Changing a minibinder against S100-A8

The target was protein S100-A8: MLTELEKALNSIIDVYHKYSLIKGNFHAVYRDDLKKLLETECPQYIRKKGADVWFKELDINTDGAVNFQEFLILVIKMGVAAHKKSHEESHKE

The starting design was a 66-residue helical minibinder: NPSFSKETTLLIKLIGAIIVIILRENGGKNPKLIKKIKEVLEDLKEVDPELADAVIKEAEEIMKQQ

In silico complex, binder last:
């Protein structure tokens, strides 16, 4: 029986592989594949930064691709941003 | 200094686990990625210090599990 955390991690892994398995190295998301990932999987407040800006930020080892560990940086930033918006929407002072 | 909701608790656990995964798999081999994680945590501290402290404590707790 999977915990909620295990289900969340599996979903994150599945999202990454959807784009890393398109072509070339199966552990790499290239610039054009990251653009597709952002357009399909991410909300506007993430997408508005732009795919080229995100790719430069995430391709930390500068090998021309985003590996899974680098992708997890995006996941952290999305979670924090979603949490912030959730509190703003449910709360007026 | 309130308790976190169930959804926020799951987020804290998820981010904590992610940080540990990144730190363990690099083993000091990728200092740029470690530096990026530190920057992300510093940015979070500025915006939501309560969440940042919870995430850091969760990651530390996971690392103690041996």
């Amino acid at each position: 029986m999977l915990t909620e955390l295990e289900k969340a991690l599996n979903s994150i892994i599945d999202v990454y592989h959807k784009y890393s398995l398109i072509k070339g190295n199966f552990h790499a998301v290239y610039r054009d594949d990251l653009k597709k990932l952002l357009e399909t999987e991410c909300p506007q407040y993430i997408r508005k930064k732009g795919a080229d800006v995100w790719f430069k930020e995430l391709d930390i080892n500068t090998d021309g691709a985003v590996n899974f560990q680098e992708f997890l940086i995006l996941v952290i930033k999305m979670g924090v941003a979603a949490h912030k918006k959730s509190h703003e929407e449910s709360h007026k002072e | 200094n309130p308790s976190f909701s169930k959804e926020t608790t799951l987020l804290i656990k998820l981010i904590g686990a992610i940080i540990v995964i990144i730190l363990r798999e690099n083993g000091g081999k990728n200092p740029k990625l470690i530096k990026k994680i530190k920057e992300v945590l510093e940015d979070l501290k500025e915006v939501d210090p309560e969440l940042a402290d919870a995430v850091i404590k969760e990651a530390e707790e996971i690392m103690k599990q041996q």

The site was largely helical. The binder's first helix lay against a greasy surface formed by the target's Leu5, Leu9, Ile12, Leu72, Val75 and Ile76. Its second helix reached the target's Glu57, Ile60, Ile73 and Val80, and its third touched the target's His83. All structures and statements about binding here came from computation, not measurement. Each mutant was made from the baseline, the best design up to that point, and compared with it.

Our model estimated that K13F/K32L greatly diminished binding. The binder's Lys13, in the first helix, had rested on the target's Leu5, while Lys32, in the second, only grazed the target's Ile60. Both changes traded a flexible, charged side chain for a greasy one. The mutant could not be placed reliably on the target, so its contacts offered no explanation.

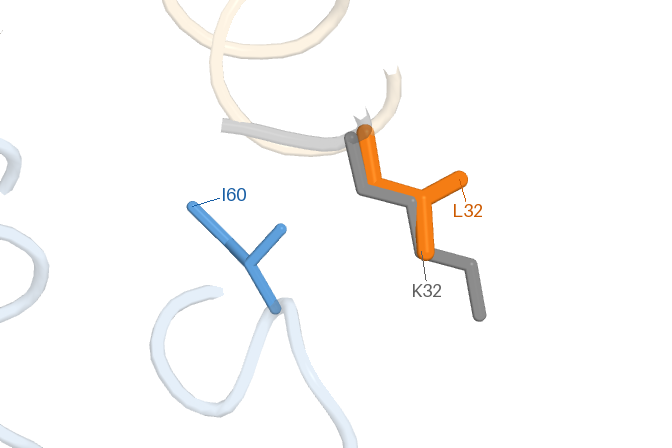
K32L is shown beside the target's Ile60, with the old side chain gray, the new one orange and target residues blue. Throughout, dashed lines are the polar contacts of just the one model drawn; only those that persist from model to model count as bonds in the text.

The predicted outcome of I18L/V47I/L51F was a gain in binding. The binder's Leu18 met the same target residues as isoleucine had: Leu72, Val75 and Ile76. At the end of the second helix, the longer Ile47 settled against the target's Lys84, which valine had hardly reached, and in the third helix Phe51 took over the contact with the target's His83. Fuller packing may have helped, though no single change could be credited. This mutant became the baseline.

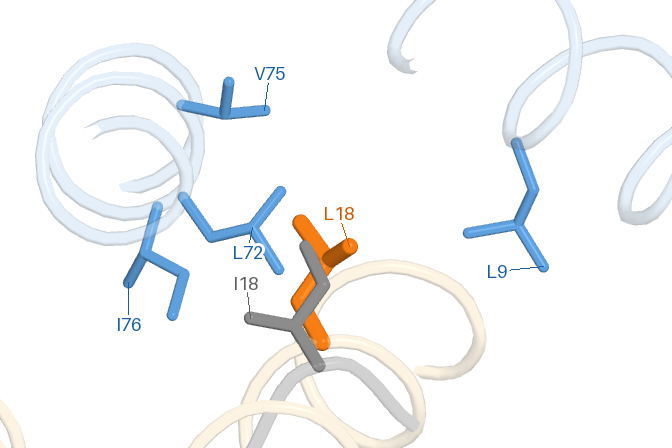
I18L is shown among the target's Leu9, Leu72, Val75 and Ile76.

Per the model, binding after L10E/K32P moved downward. The binder's Leu10 had covered the target's Leu5, whereas Glu10 made no lasting contact. Pro32 largely gave up the packing that lysine now had on the target's Ile60. A carboxylate is a poor partner for leucine and proline can disturb a helix, so either change could have contributed.

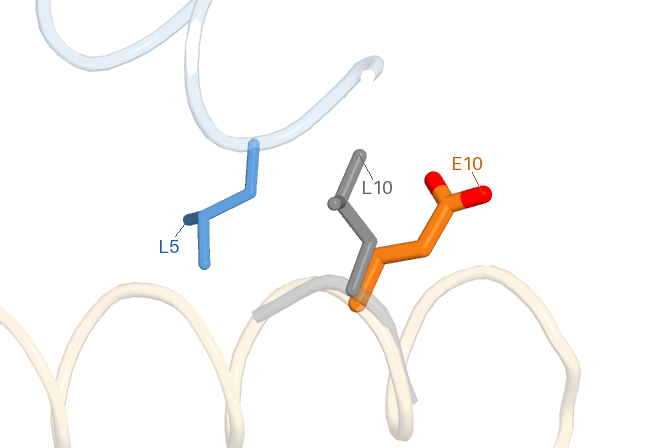
L10E is shown next to the target's Leu5.

Following I22F/E25H, the target was expected to be bound far worse than by the baseline, and no dependable complex emerged. The binder's Ile22 had sat on the target's Leu72 and Ile73, and Glu25, in the loop after the first helix, had hydrogen-bonded to the target's Gln69. The phenyl ring may have fitted badly, or histidine may have been a poor substitute in the loop.

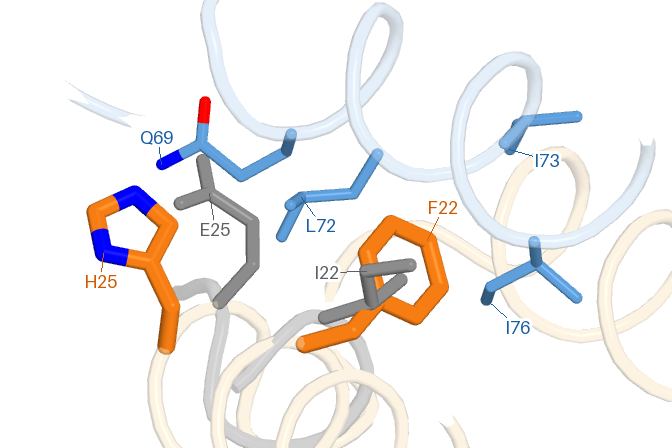
I22F and E25H are shown with the target's Gln69, Leu72, Ile73 and Ile76.

Modelled binding under I22L/F51S was severely impaired, leaving the binder's position uncertain. Leucine kept the size of the binder's Ile22 but shifted its branch point, perhaps spoiling the fit to the target's Leu72 and Ile73. Serine, meanwhile, removed the ring that had lain against the target's His83.

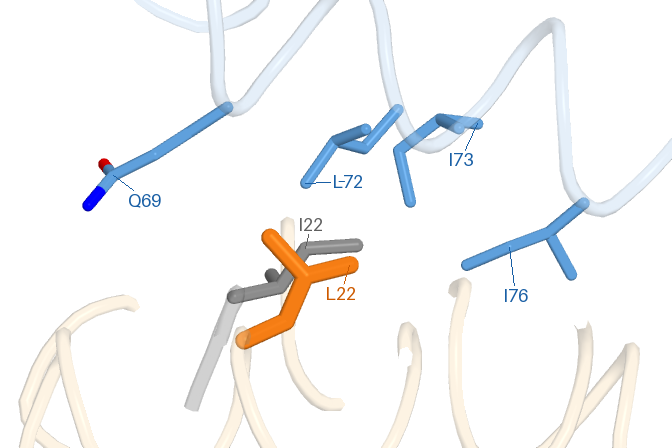
I22L is shown near the target's Gln69, Leu72, Ile73 and Ile76.

Our model estimated that T8D/F51L left binding about the same, and the baseline was kept. In the first helix, Asp8 merely brushed the target's His83, as threonine had. The binder's Leu51 still packed on that histidine, suggesting that an aromatic ring was not essential there.

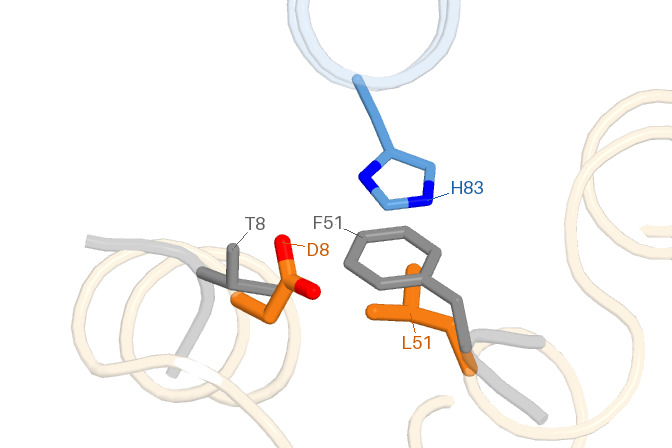
T8D and F51L are shown around the target's His83.

The predicted outcome of L10Y/L18M was a loss of binding. The binder's Tyr10 kept the contact with the target's Leu5, and also packed on the target's Glu4 and hydrogen-bonded to its backbone. Met18 retained leucine's partners, while the binder's Ile15 lost touch with the target's Gly79. These contacts did not clearly explain the decline; an added hydrogen bond was no guarantee of improvement.

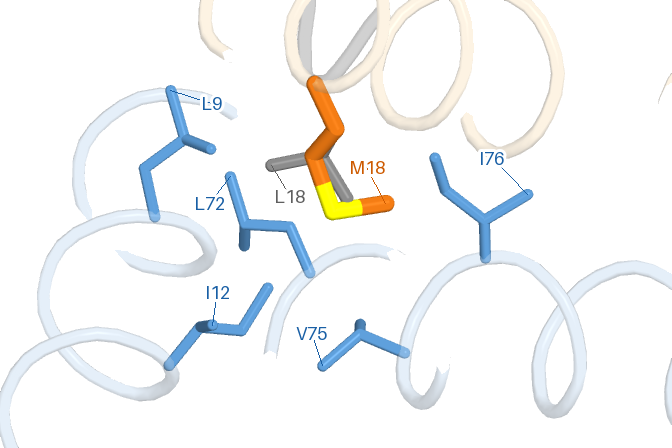
L18M is shown among the target's Leu9, Ile12, Leu72, Val75 and Ile76.

Per the model, binding after I22L/I47P fell steeply, with no trustworthy placement. Proline replaced the isoleucine that had leaned on the target's Lys84, and may have distorted the end of the binder's second helix. Leucine again replaced the binder's Ile22 over the target's Leu72 and Ile73. Its recurrence cast suspicion on it, but both times it had a drastic companion.

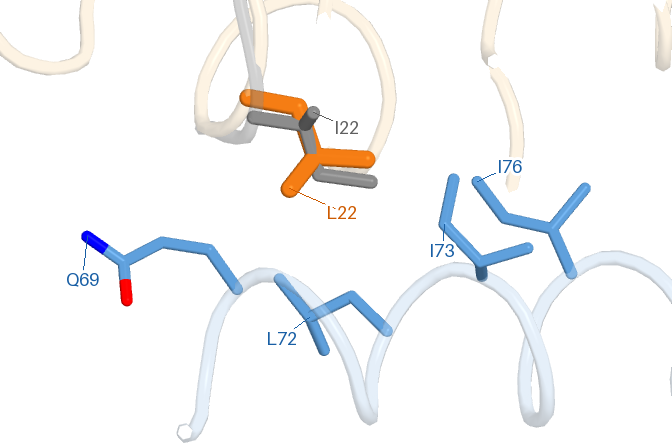
I22L is shown with the target's Gln69, Leu72, Ile73 and Ile76.

Following L14R/K36Y, the target was expected to be bound much more weakly, and the model found no convincing arrangement. The binder's Leu14 had nestled among the target's Leu5, Leu9 and Ile12, where a charge would be costly to bury. The binder's Lys36 had lain along the target's Ile60 and Ile73 and formed a salt bridge with Glu57, which tyrosine could not reproduce.

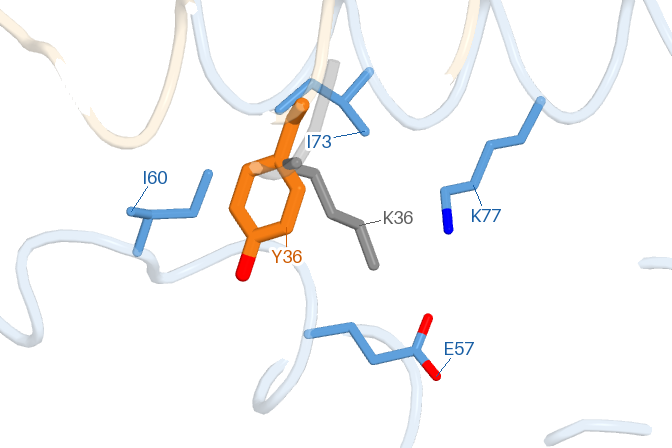
K36Y is shown near the target's Glu57, Ile60, Ile73 and Lys77.

Computed binding under L14Q/K32R/F51Q was badly impaired, again without a reliable complex. Arginine preserved the binder's charge near the target's Ile60, but the glutamines replaced nonpolar side chains facing the target's Leu5 patch and His83. Together with the previous mutant, this hinted that binder position 14 disfavored polar groups even when uncharged.

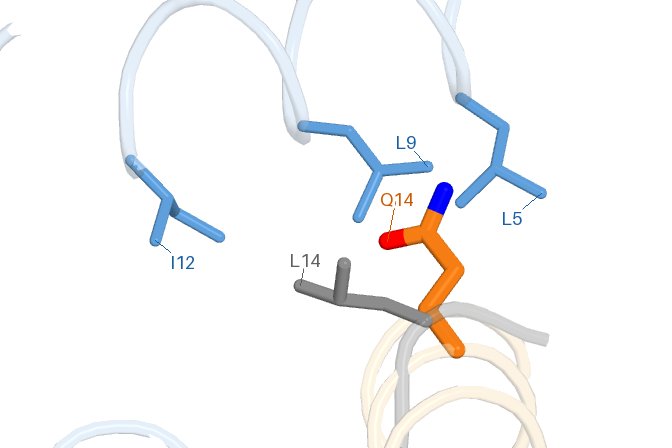
L14Q is shown by the target's Leu5, Leu9 and Ile12, with the mutant laid onto the earlier design's pose.

Our model estimated that L18Y/L33K/K36N sharply diminished binding, and it could not settle on a placement. Tyrosine put a large ring with a hydroxyl where the binder's Leu18 had fitted against the target's Leu72, Val75 and Ile76. Lysine added charge where Leu33 had skimmed the target's Ile60, Gln69 and Glu70, and asparagine gave up the reach and charge of the binder's Lys36. Any of these might have been responsible.

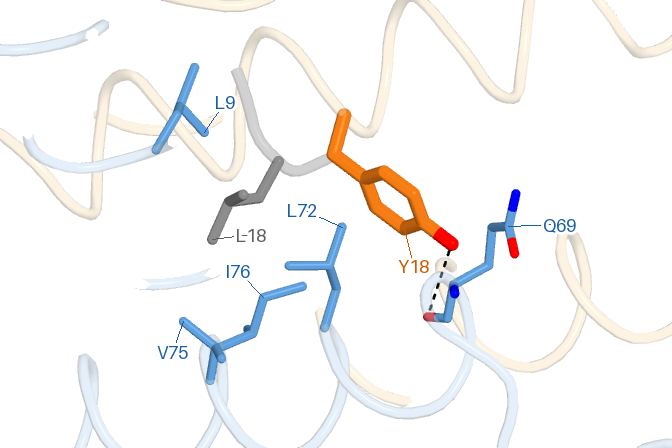
L18Y is shown among the target's Leu9, Gln69, Leu72, Val75 and Ile76.

The predicted outcome of L33K/V40Y was a large loss of binding, with no credible bound structure. Both second-helix residues had touched the target only lightly, the binder's Val40 near the target's Ile76 and Lys77. Light contact need not mean spare room, and tyrosine may have crowded the interface, although the repeated L33K was also a suspect.

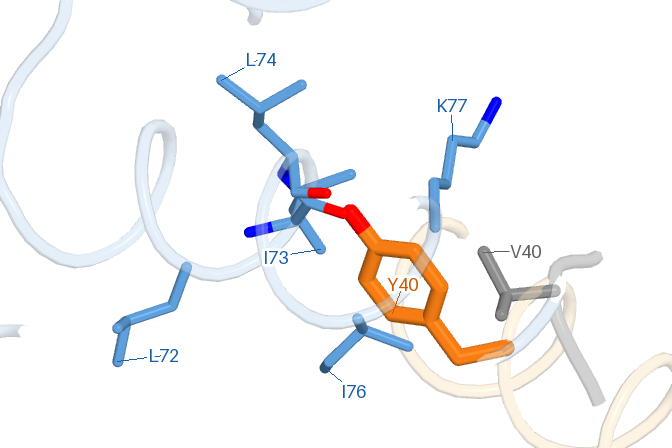
V40Y is shown near the target's Ile73, Ile76 and Lys77, with the mutant laid onto the earlier design's pose.

Per the model, binding after E25M/D43E moved upward. The binder's Met25 gave up the hydrogen bond to the target's Gln69 but packed on both that residue and Phe68, an aromatic partner well suited to methionine. In the second helix, Asp43 had made no stable contact, whereas the longer Glu43 formed a salt bridge with the target's Lys77. The binder's Asp48 also gained a hydrogen bond to the target's His87. Both changes were carried forward.

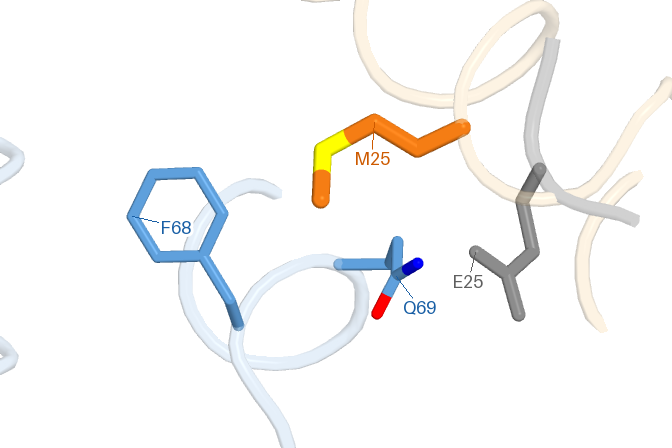
E25M is shown beside the target's Phe68 and Gln69.

Following T8V/F51Y, the target was expected to be bound far worse than by the baseline. The binder's Val8 pressed more closely on the target's His83 than threonine had, but Tyr51 lost its hold on that histidine. Contacts along the second helix shifted too, and the binder's Ile21 left the target's Leu72. The added hydroxyl may have displaced the ring, though valine's part could not be separated.

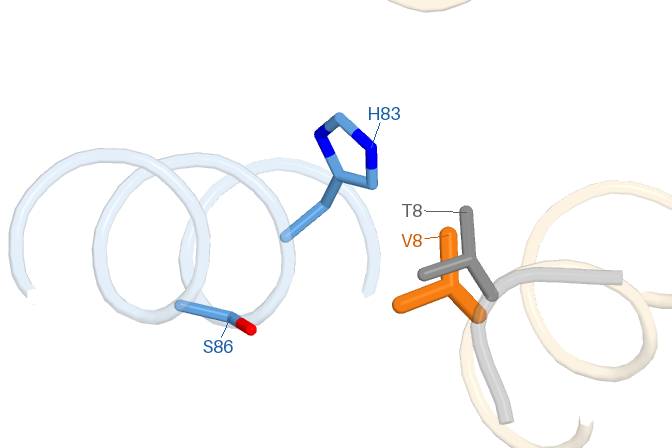
T8V is shown near the target's His83 and Ser86.

Modelled binding under T8D/V40A was improved, making this the new baseline. The binder's Asp8 remained at the fringe of the target's His83. Val40 had by now been packing on the target's Lys77, while Ala40 only grazed Ile76 and Val80. The binder's Glu43 exchanged its salt bridge for packing on the target's Val80, and Lys36 no longer sat close to the like charge of the target's Lys77. The smaller alanine may have let the helix settle better, but it was never tested alone.

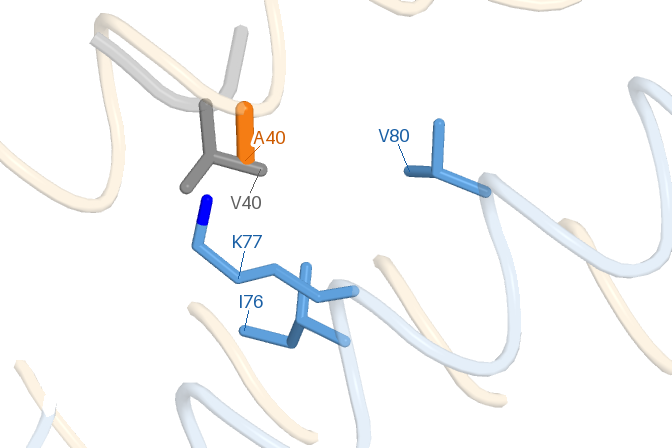
V40A is shown with the target's Ile76, Lys77 and Val80.

Our model estimated that I15V/M25L diminished binding. In the first helix, Val15 touched the target's Ile76 in place of Gly79. The binder's Leu25 kept the contact with the target's Gln69 but no longer reached Phe68. Both replacements stayed hydrophobic, so reach and shape probably mattered.

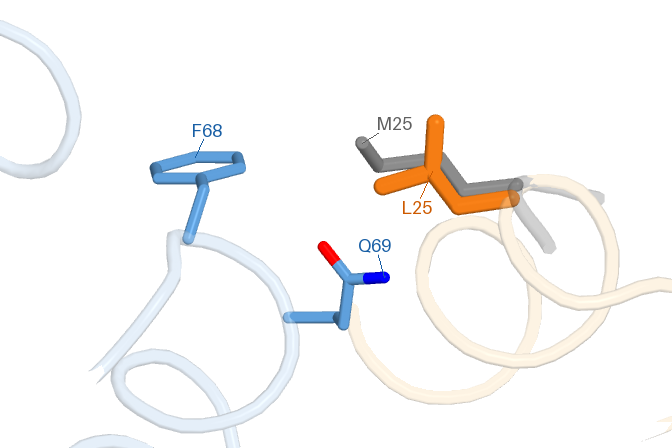
M25L is shown beside the target's Phe68 and Gln69.

The predicted outcome of L11H/L18R was a heavy loss of binding, with no well-defined complex. The binder's Leu11 had covered the target's Gly79, and histidine brought a polar ring to that spot. Arg18 introduced a charge where leucine had met the target's Leu72, Val75 and Ile76, none of which could compensate for burying it.

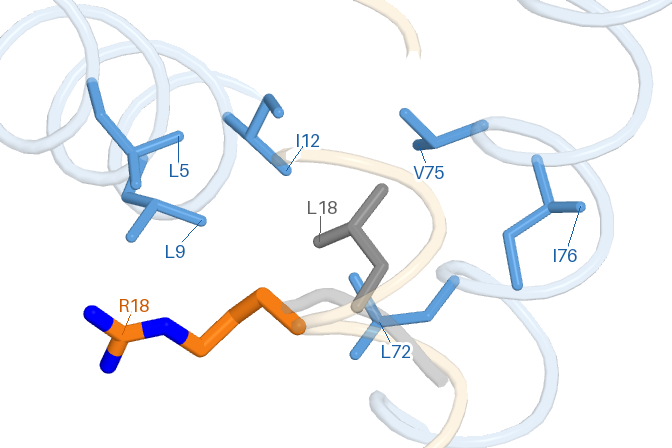
L18R is shown near the target's Leu72, Val75 and Ile76, with the mutant laid onto the earlier design's pose.

Per the model, binding after I37V/I47E/F51L moved downward. The binder's Val37, like isoleucine, scarcely touched the target's Ile73, and Leu51 stayed on the target's His83. Glu47 formed a salt bridge with the target's Lys84 but lost the packing and backbone hydrogen bond that Ile47 had made with the target's His87. The binder's Asp48 also stopped packing on that histidine. An exposed ion pair may have been poor compensation.

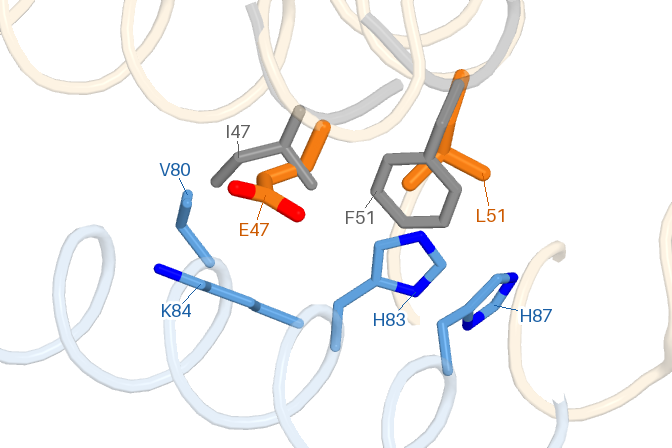
I47E and F51L are shown with the target's Val80, His83, Lys84 and His87.

The best design overall carried T8D/I18L/E25M/V40A/D43E/V47I/L51F. It had a confidently modelled interface and was predicted to bind far better than the starting design.

Its sequence was: NPSFSKEDTLLIKLIGALIVIILRMNGGKNPKLIKKIKEALEELKEIDPEFADAVIKEAEEIMKQQ

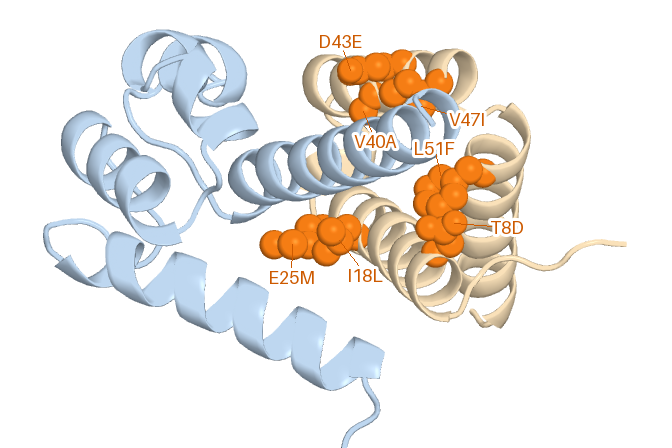
The final complex is shown with the target pale blue, the binder pale orange and side chains that differ from the start as orange spheres.

Although changes always came in groups, the predictions favored a consistent picture. The binder's first helix carried the core of the interface with aliphatic side chains: Leu10 and Leu14 at the target's Leu5 patch, Leu11 and Ile15 over Gly79, and Leu18 and Ile22 along the surface around Leu72. At the edges, they favored the binder's Met25 reaching the target's Phe68, Lys36 lying across Ile60 and Ile73, a small residue at binder position 40, and Glu43 beside the target's Val80. Near the target's His83, Lys84 and His87, they favored the binder's Ile47 and Asp48, with phenylalanine or possibly leucine at 51. They argued against polar or charged groups at binder positions 14 and 18, large rings at 18, 22 and 40, polar side chains at 51, proline in the second helix, and giving up packing for a surface salt bridge.